The target is a DUF4729 domain-containing protein from Cellia.

Target sequence: MQRLKLIRKPTQQQQQQQQQQQKPAASKLTKSNTIAPAHCPQPDCDQILLASNFLQHYLRDHSHLNFIAIEDRETMLFQFEESAFPLNEPFCLGILAYGGREPCRPENRPAAVGYATENQFLPQQYKYLKDFLPVLVMGCRTTRFHEEVAVEVHQQGEERNVSLVFWLLTMSTSVPLLGYLSVSDVLLRHRRRSMVKLRELTNSSSEFPGIGCLSKEWNLLQLQRKEIDVLSHGGTSLIKLEVMIDGPC

Starting nanobody, numbered sequentially along the chain: QVQLQESGGGLVQAGGSLRLSCAASGNIKPSYYRGWYRQAPGKERELVASITIGGRTDYADSVKGRFTISRDNAKNTVYLQMNSLKPEDTAVYYCAASDSAVIFLSSSHPDGFDYWGQGTQVTVSS

Folding the sequences together gives this model.
């Protein structure tokens, strides 16, 4: 399945493994990243997540999801069509394993510098990701972001009030993290971009109306129907989502 | 399990046309995405065109307006019609398929597709 695709990138993986082997003691590790357990946000999943088992759970039980390791400021581009996703049900476009601000140096990985918790229980092929921060790329097609448009809902029976929202979800870190989300048409000519804070996983992350609680914060990118129609050329074209994570120094 | 076989490559003069085909076998249902990649000598593999099971398409800027991707789900085959060919279109062309409704689009991570063909050479002479 798609989790095996990460293995097919040996140059970056081999460099990271070599640098990890060069790193001496883990004398600077902190224990400040204890967080409350949360339910997995995937539909029909009852797994209780901790920072330590988060990546292992996704690699084992959600292996159908796209998975890729990324470095700081590396741009990931997802391509999809709006109609592939259900209404009012959060979906995951993929999982990013974020390696920190200074790629190629294992001592600069999120867990090694102490702002993230070490991933545990990883399969042998993924043990090099122990110091990476897992990040979910989440989206939703929702009618519940239109709290100020209740009068207009009665005028047509179509998808007039559907919003498309995106956010980044991870376990708690000792410092806030930023991401950049950009939605564009297939020609990269029209785009909506937002800087977002990575959001901490909570029990409300898996269900609507938990989406509605996010509407007034700097932690999501929201597109209205008119914007979606421009980007998709009236539903005839694919939409691109660009994701980048910008971590602390 | 899914096997992809390209055909239709060859040598063509600049300004000419070529049509690539890619038949899939070993699957019961058509993959959600089909695509064409190319790799020129000394360069990274790049996505040229993609198409969903519903017929939605995307193209690289360098081929937009000259190349057309299409698919025949009944024949489990995807096509790439290449018109107004230029010497810089010279490359090995690979077809690809994915069952996911979301694909990665990055030269740094070409593994956005699950299944790959063996490739067919396209050479455009000046």
């Amino acid at each position: 399945m798609q989790r095996l695709k990460l293995i097919r990138k040996p140059t970056q993986q081999q460099q990271q493994q070599q640098q990890q082997q060069q790193k001496p003691a883990a004398s600077k590790l902190t224990k400040s990243n204890t967080i409350a357990p949360a339910h997995c946000p995937q539909p029909d999943c009852d797994q209780i997540l901790l920072a330590s088992n988060f990546l292992q759970h996704y690699l084992r039980d959600h292996s159908h999801l796209n998975f890729i390791a990324i470095e700081d400021r590396e741009t990931m581009l997802f391509q999809f069509e709006e109609s592939a996703f259900p209404l009012n049900e959060p979906f995951c476009l993929g999982i990013l394993a974020y390696g920190g601000r200074e790629p190629c140096r294992p001592e600069n990985r999120p867990a090694a510098v102490g702002y993230a918790t070490e991933n545990q229980f990883l399969p042998q092929q993924y043990k090099y990701l122990k110091d990476f921060l897992p990040v979910l790329v989440m989206g939703c097609r929702t009618t519940r972001f239109h709290e100020e448009v209740a009068v207009e809902v009665h005028q047509q029976g179509e998808e007039r009030n559907v919003s498309l929202v995106f956010w980044l979800l991870t376990m708690s870190t000792s410092v806030p993290l930023l991401g950049y989300l950009s939605v564009s048409d297939v020609l990269l000519r029209h785009r909506r971009r937002s800087m977002v804070k990575l959001r901490e996983l909570t029990n409300s992350s898996s269900e609507f109306p938990g989406i509605g609680c996010l509407s007034k914060e700097w932690n999501l990118l929201q597109l209205q129907r008119k914007e979606i129609d421009v980007l998709s050329h009236g539903g005839t074209s694919l939409i691109k989502l660009e994701v980048m994570i910008d971590g602390p120094c | 399990q899914v096997q992809l076989q390209e055909s239709g490559g060859g040598l063509v003069q600049a300004g000419g046309s070529l049509r690539l085909s890619c038949a899939a076998s070993g699957n019961i249902k058509p993959s959600y995405y089909r695509g064409w990649y190319r790799q020129a000598p000394g360069k990274e593999r790049e996505l040229v065109a993609s198409i969903t099971i519903g017929g939605r398409t995307d193209y690289a800027d360098s081929v937009k307006g000259r190349f057309t991707i299409s698919r025949d789900n009944a024949k489990n085959t995807v096509y790439l019609q290449m018109n107004s060919l230029k010497p810089e279109d010279t490359a090995v062309y690979y077809c690809a398929a994915s069952d996911s409704a979301v694909i990665f689009l990055s030269s740094s991570h070409p593994d956005g597709f699950d299944y790959w063909g063996q490739g067919t050479q396209v050479t455009v002479s000046s």

All structures and binding outcomes here are predictions, untested by experiment.

## Position 106

With lysine in place of the binder's Ser106, computed binding goes down sharply. This CDR3 serine has no steady partner on the target, and the variant cannot be placed reliably, so contacts do not explain the drop.

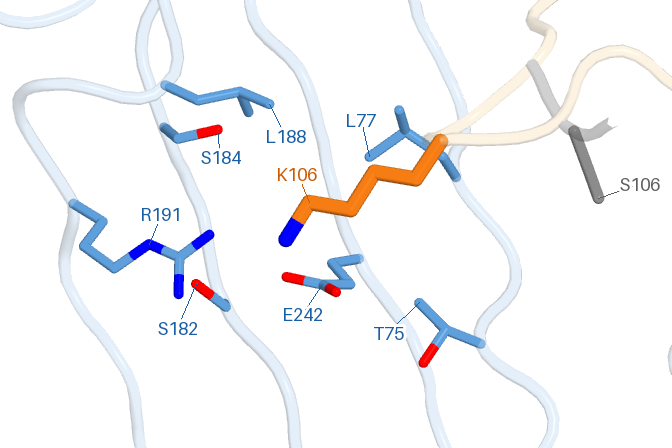
Lysine (orange) in place of Ser106 (gray), overlaid on the starting pose near target Thr75, Leu77 and Arg191 (blue). The close-ups each come from a single predicted structure, whose polar contacts are dashed; the text goes by what most predictions agree on, which may be fewer bonds.

## Positions 32 and 56

Asparagine in place of binder Tyr32, with tyrosine in place of Arg56, is predicted to be harmful. Both original residues engage target Glu81, Tyr32 through a hydrogen bond and Arg56 through a salt bridge. Disturbing them may be why no dependable binding pose emerges.

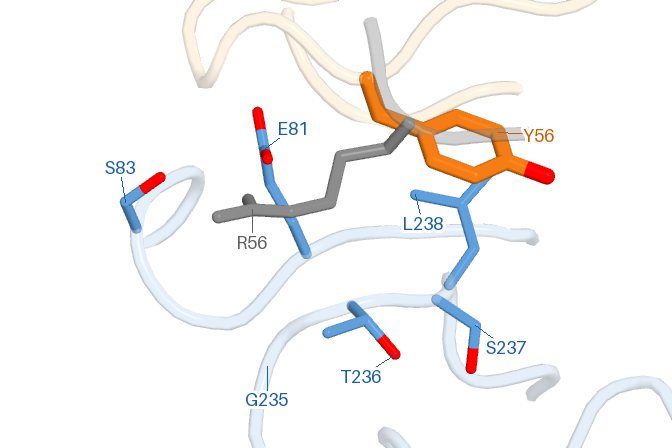
Tyrosine in place of Arg56, near target Glu81, Thr236 and Leu238.

## Position 56 alone

By itself, tyrosine in place of binder Arg56 is predicted to diminish binding greatly. Besides its salt bridge, the arginine hydrogen-bonds to the backbone of target Gly235 and lies against Thr236, Ser237 and Leu238. A rigid ring may fit this surface poorly, though the variant's pose is uncertain.

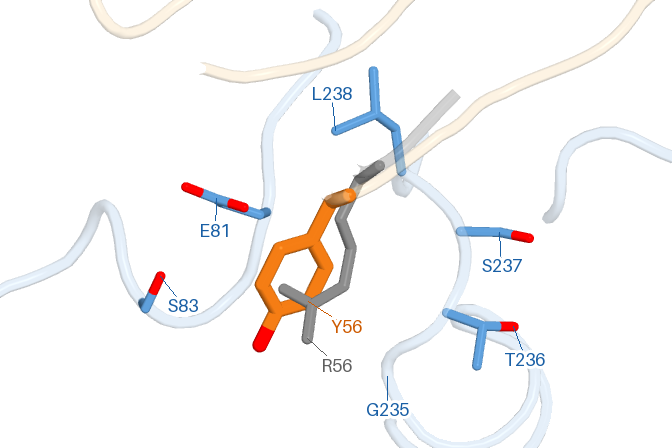
Tyrosine in place of Arg56, with target Glu81 and Gly235 through Leu238.

## Positions 102 and 104

With isoleucine in place of binder Val102 and methionine in place of Phe104, computed binding goes down. The original pair covers a hydrophobic patch formed by target Ile68, Phe78 and Leu93. Both replacements are also hydrophobic, and without a trustworthy pose the loss is unexplained.

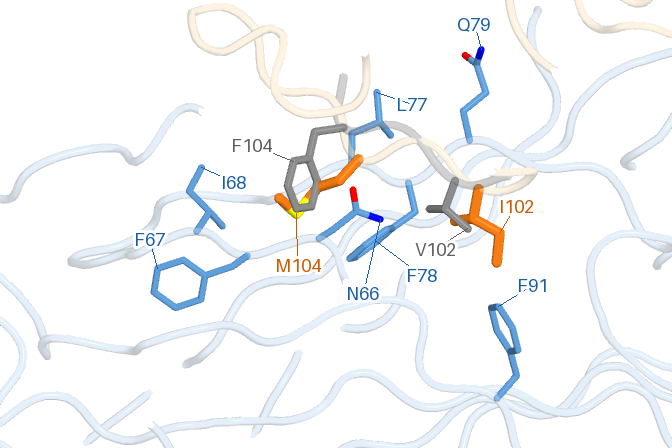
Isoleucine in place of Val102 and methionine in place of Phe104, near target Asn66, Ile68 and Phe78.

## Position 32

Tryptophan in place of binder Tyr32 is predicted to be very harmful. The change removes the hydroxyl that can hydrogen-bond to target Glu81 and adds bulk. Either could explain why the model finds no convincing arrangement.

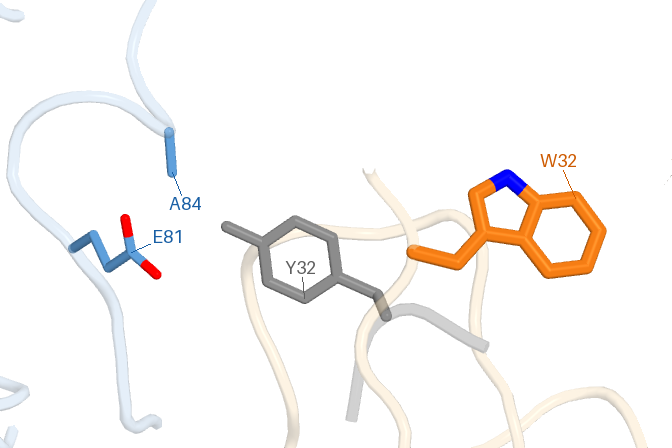
Tryptophan in place of Tyr32, beside target Glu81 and Ala84.

## Positions 58 and 106

Threonine in place of binder Asp58 and aspartate in place of Ser106 send computed binding far down, leaving the pose unresolved. Threonine cannot reproduce Asp58's salt bridge to target Lys240, but the new charge at 106 could also be responsible. The starting nanobody remains the current lead.

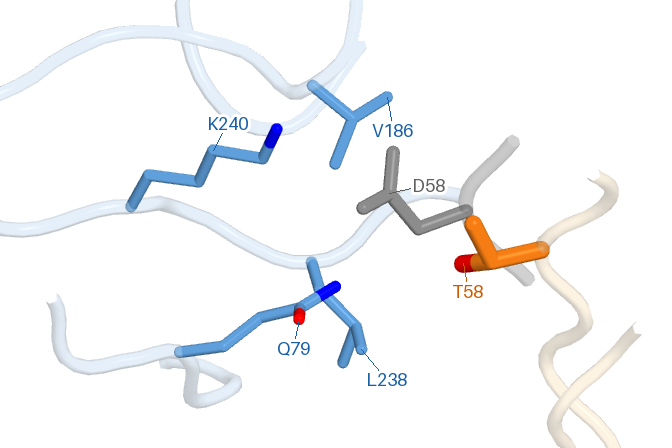
Threonine in place of Asp58, near target Gln79, Val186 and Lys240.

## Position 103

Leucine in place of binder Ile103 is predicted to boost binding, and this variant becomes the current lead. Both residues make the same backbone hydrogen bond with Gln79, on a target strand. Elsewhere, binder Tyr32 gains contact with target Ala84, while binder Arg56 loses its salt bridge and its contact with target Ser237. These shifts do not clearly explain the gain.

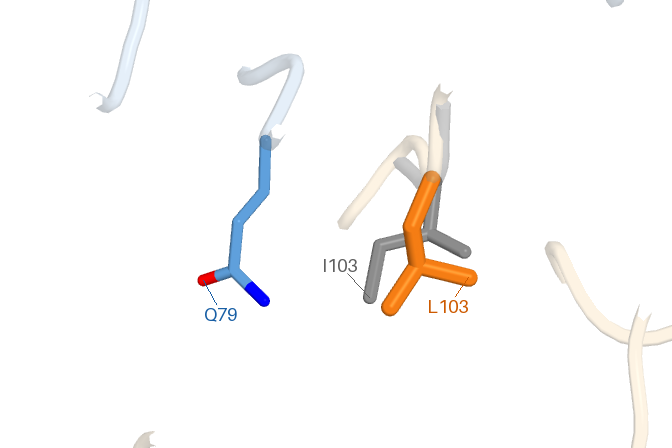
Leucine in place of Ile103, alongside target Gln79.

## Positions 57 and 98

Methionine in place of binder Thr57, with tryptophan in place of Ser98, is predicted to be strongly harmful. The original residues only graze target Leu238 and Lys5, respectively. There may be too little room for larger side chains, but no reliable pose is available to check.

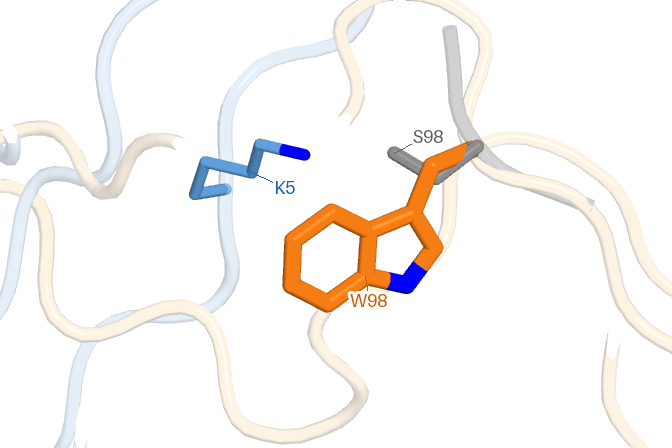
Tryptophan in place of Ser98, overlaid on the earlier pose near target Lys5.

## Positions 56 and 104

With leucine in place of binder Arg56 and methionine in place of Phe104, computed binding goes up, and both changes join the current lead. Leucine gives up the hydrogen bond to target Gly235 but still rests against Glu81, Thr236 and Leu238, so a positive charge appears dispensable here.

Methionine keeps the contacts with target Asn66, Ile68 and Phe78 and adds Met76, perhaps because a flexible chain follows the surface better than a ring. Binder Val102 also trades target Phe85 for Phe91. Neither change can be credited alone.

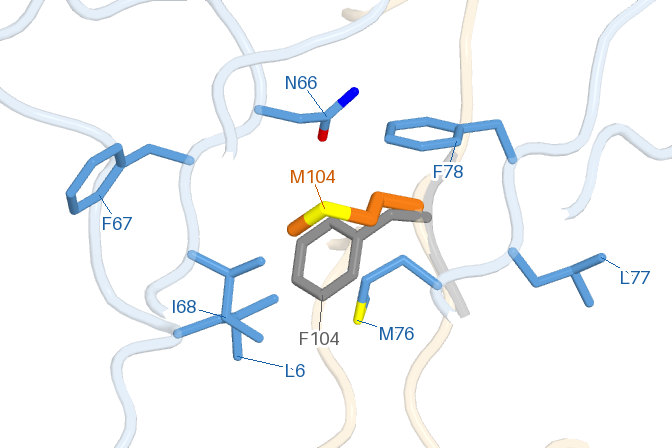
Methionine in place of Phe104, among target Asn66, Ile68, Met76 and Phe78.

## Positions 103 and 113

Glycine in place of binder Leu103 and isoleucine in place of Phe113 are predicted to diminish binding severely, and the pose becomes uncertain. Glycine may loosen the backbone that pairs with target Gln79. Phe113 has no lasting target contact, though it could help shape CDR3.

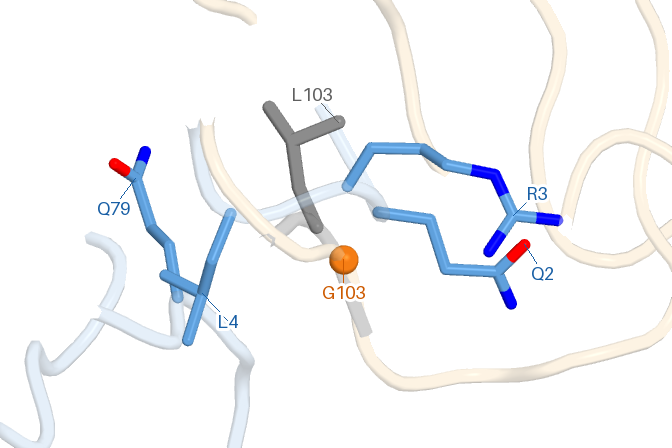
Glycine in place of Leu103, near target Arg3, Leu4 and Gln79.

## Position 102

Isoleucine in place of binder Val102 is predicted to be harmless, with no clear benefit, so the current lead stays. Like valine, it hydrogen-bonds through its backbone to target Asn66 and touches Phe78, Phe91 and Leu93. The larger side chain also reaches target Phe80, showing that an added contact need not improve computed binding.

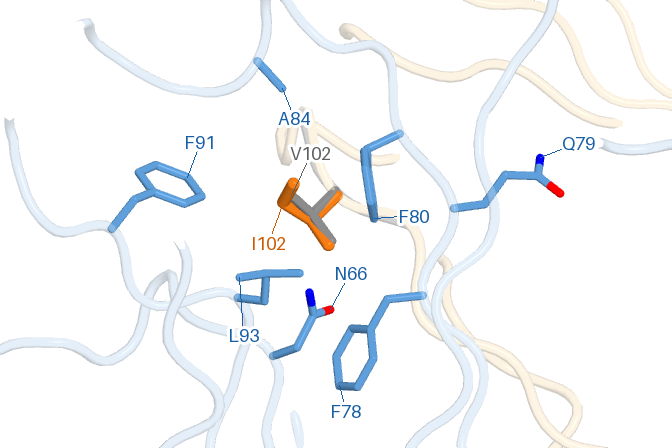
Isoleucine in place of Val102, among target Phe78, Phe80, Phe91 and Leu93.

## Positions 33 and 102

Phenylalanine in place of binder Tyr33, together with isoleucine in place of Val102, is predicted to be helpful. This variant becomes the current lead. Isoleucine repeats the contacts it makes alone, where it is neutral, which points to phenylalanine or the combination as the source of the gain.

Without its hydroxyl, the ring exchanges a hydrogen bond to the backbone of target Gln79 for contact with target Leu238, plausibly a good hydrophobic match. Binder Ser50 also loses its hydrogen bond to Gln79.

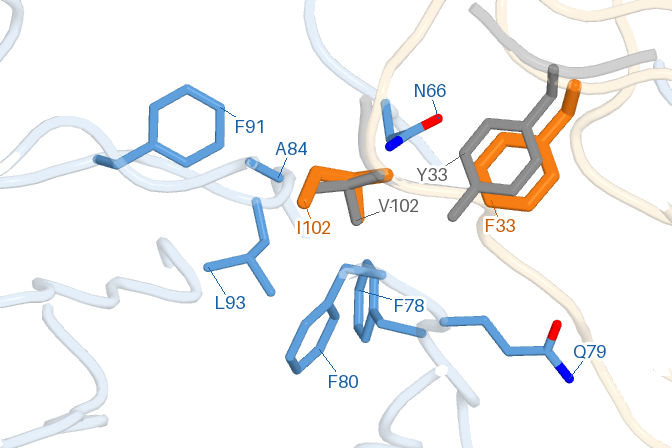
Isoleucine in place of Val102 and phenylalanine in place of Tyr33, with target Phe78, Gln79 and Phe80.

## Position 52

Serine in place of binder Thr52 leaves computed binding about level and is not kept. Threonine leans on target Leu238, whereas serine hydrogen-bonds to target Glu81. The backbone of binder Gly54 bonds to Glu81 too, but binder Tyr32 lets go of it, so gains and losses may cancel.

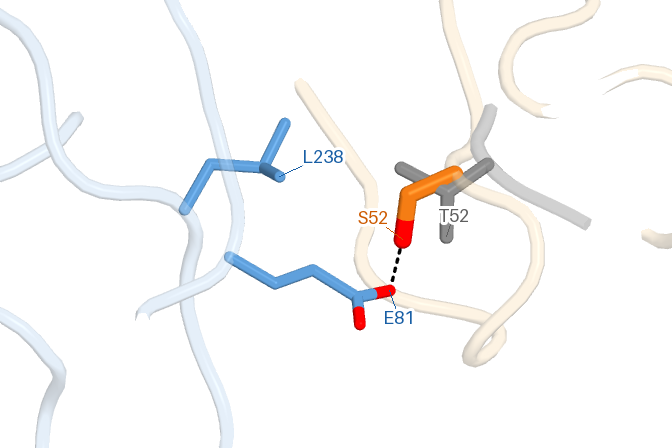
Serine in place of Thr52, near target Glu81 and Leu238.

## Position 57

Alanine in place of binder Thr57 is predicted to be harmless but no better, and the current lead is unchanged. Neither side chain consistently touches the target. Binder His109 gains contact with target Ile68, while binder Asp114 loses a salt bridge to target Lys5.

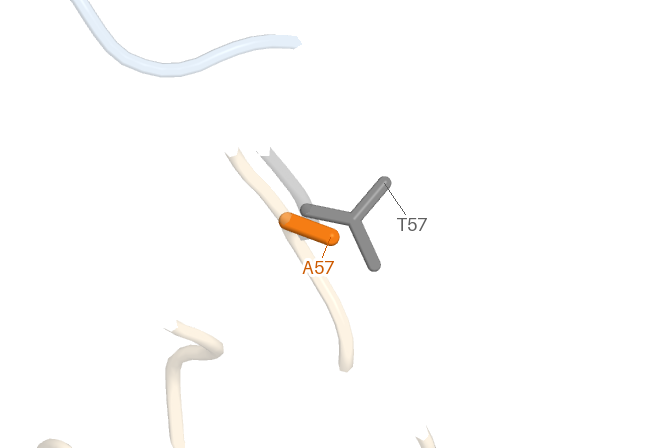
Alanine in place of Thr57, with no target residue close enough to show.

## Positions 56 and 100

With alanine in place of binder Leu56 and proline in place of Ser100, computed binding goes down steeply and no credible pose remains. Alanine may be too short to cover target Glu81 and Thr236 through Leu238 as leucine does. Ser100 only brushes target Asn66, but proline could distort CDR3.

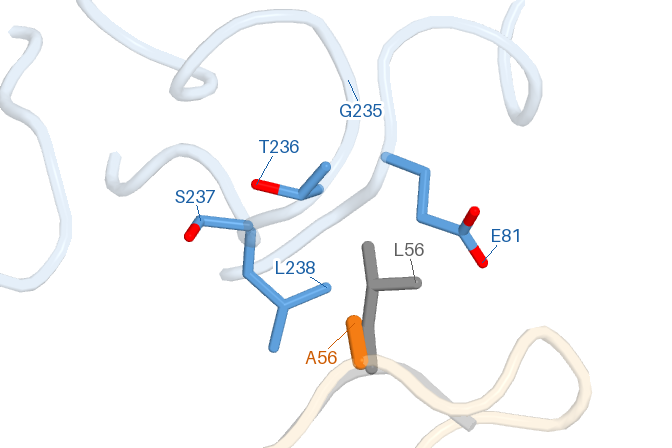
Alanine in place of Leu56, overlaid on the earlier pose near target Glu81, Thr236 and Leu238.

## Positions 52 and 113

Isoleucine in place of binder Thr52, with leucine in place of Phe113, is predicted to be very harmful. Isoleucine might crowd target Leu238, which threonine already touches, or losing the ring at 113 might unsettle CDR3. The modelled complex is too uncertain to tell.

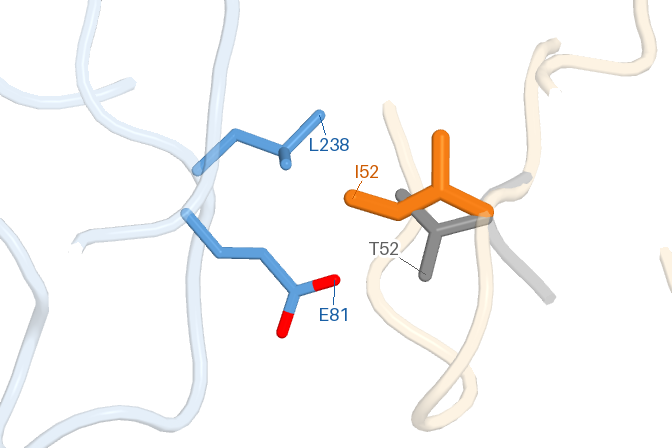
Isoleucine in place of Thr52, overlaid on the earlier pose near target Glu81 and Leu238.

## The final design and what the predictions favor

The best design carries Phe33, Leu56, Ile102, Leu103 and Met104. Its interface is modelled with confidence, and its computed binding is far above that of the starting nanobody.

Final sequence: QVQLQESGGGLVQAGGSLRLSCAASGNIKPSYFRGWYRQAPGKERELVASITIGGLTDYADSVKGRFTISRDNAKNTVYLQMNSLKPEDTAVYYCAASDSAILMLSSSHPDGFDYWGQGTQVTVSS

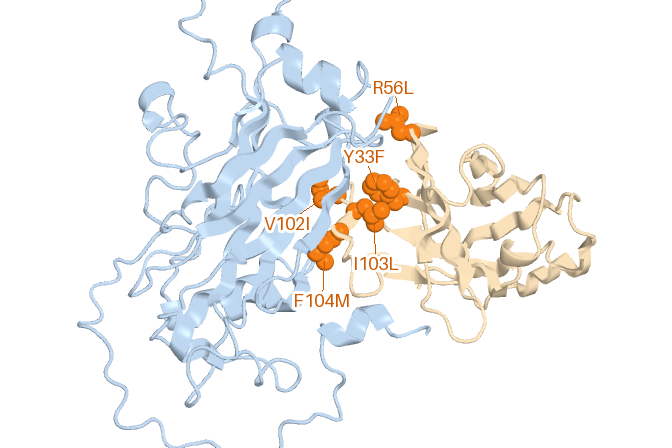
The final complex, with the target pale blue, the binder pale orange and the changed side chains as orange spheres.

The predictions favor a CDR3 that pairs with a target strand, the backbones of binder Leu103 and Leu105 bonding to target Gln79 and Leu77. Alongside, they favor medium-sized hydrophobic side chains: binder Ile102 against target Phe78, Phe80, Phe91 and Leu93, and binder Met104 against target Ile68, Met76 and Phe78. Context matters, since that same pair of changes is predicted to be harmful in the starting nanobody.

Around target Leu238, the favored binder has a nonpolar ring at 33, a small hydroxyl-bearing residue at 52 and leucine at 56. It keeps polar links from binder Tyr32, Asp58 and Asp114 to target Glu81, Lys240 and Lys5, respectively.

The clearest things to avoid are tryptophan at binder position 32, tyrosine at 56 and lysine at 106, each predicted to be very harmful alone in the starting design. Glycine or proline in the contacting stretch of CDR3, bulk at 52, 57 or 98, alanine at 56, and replacing Asp58 or Phe113 also look risky, though that evidence comes only from paired changes.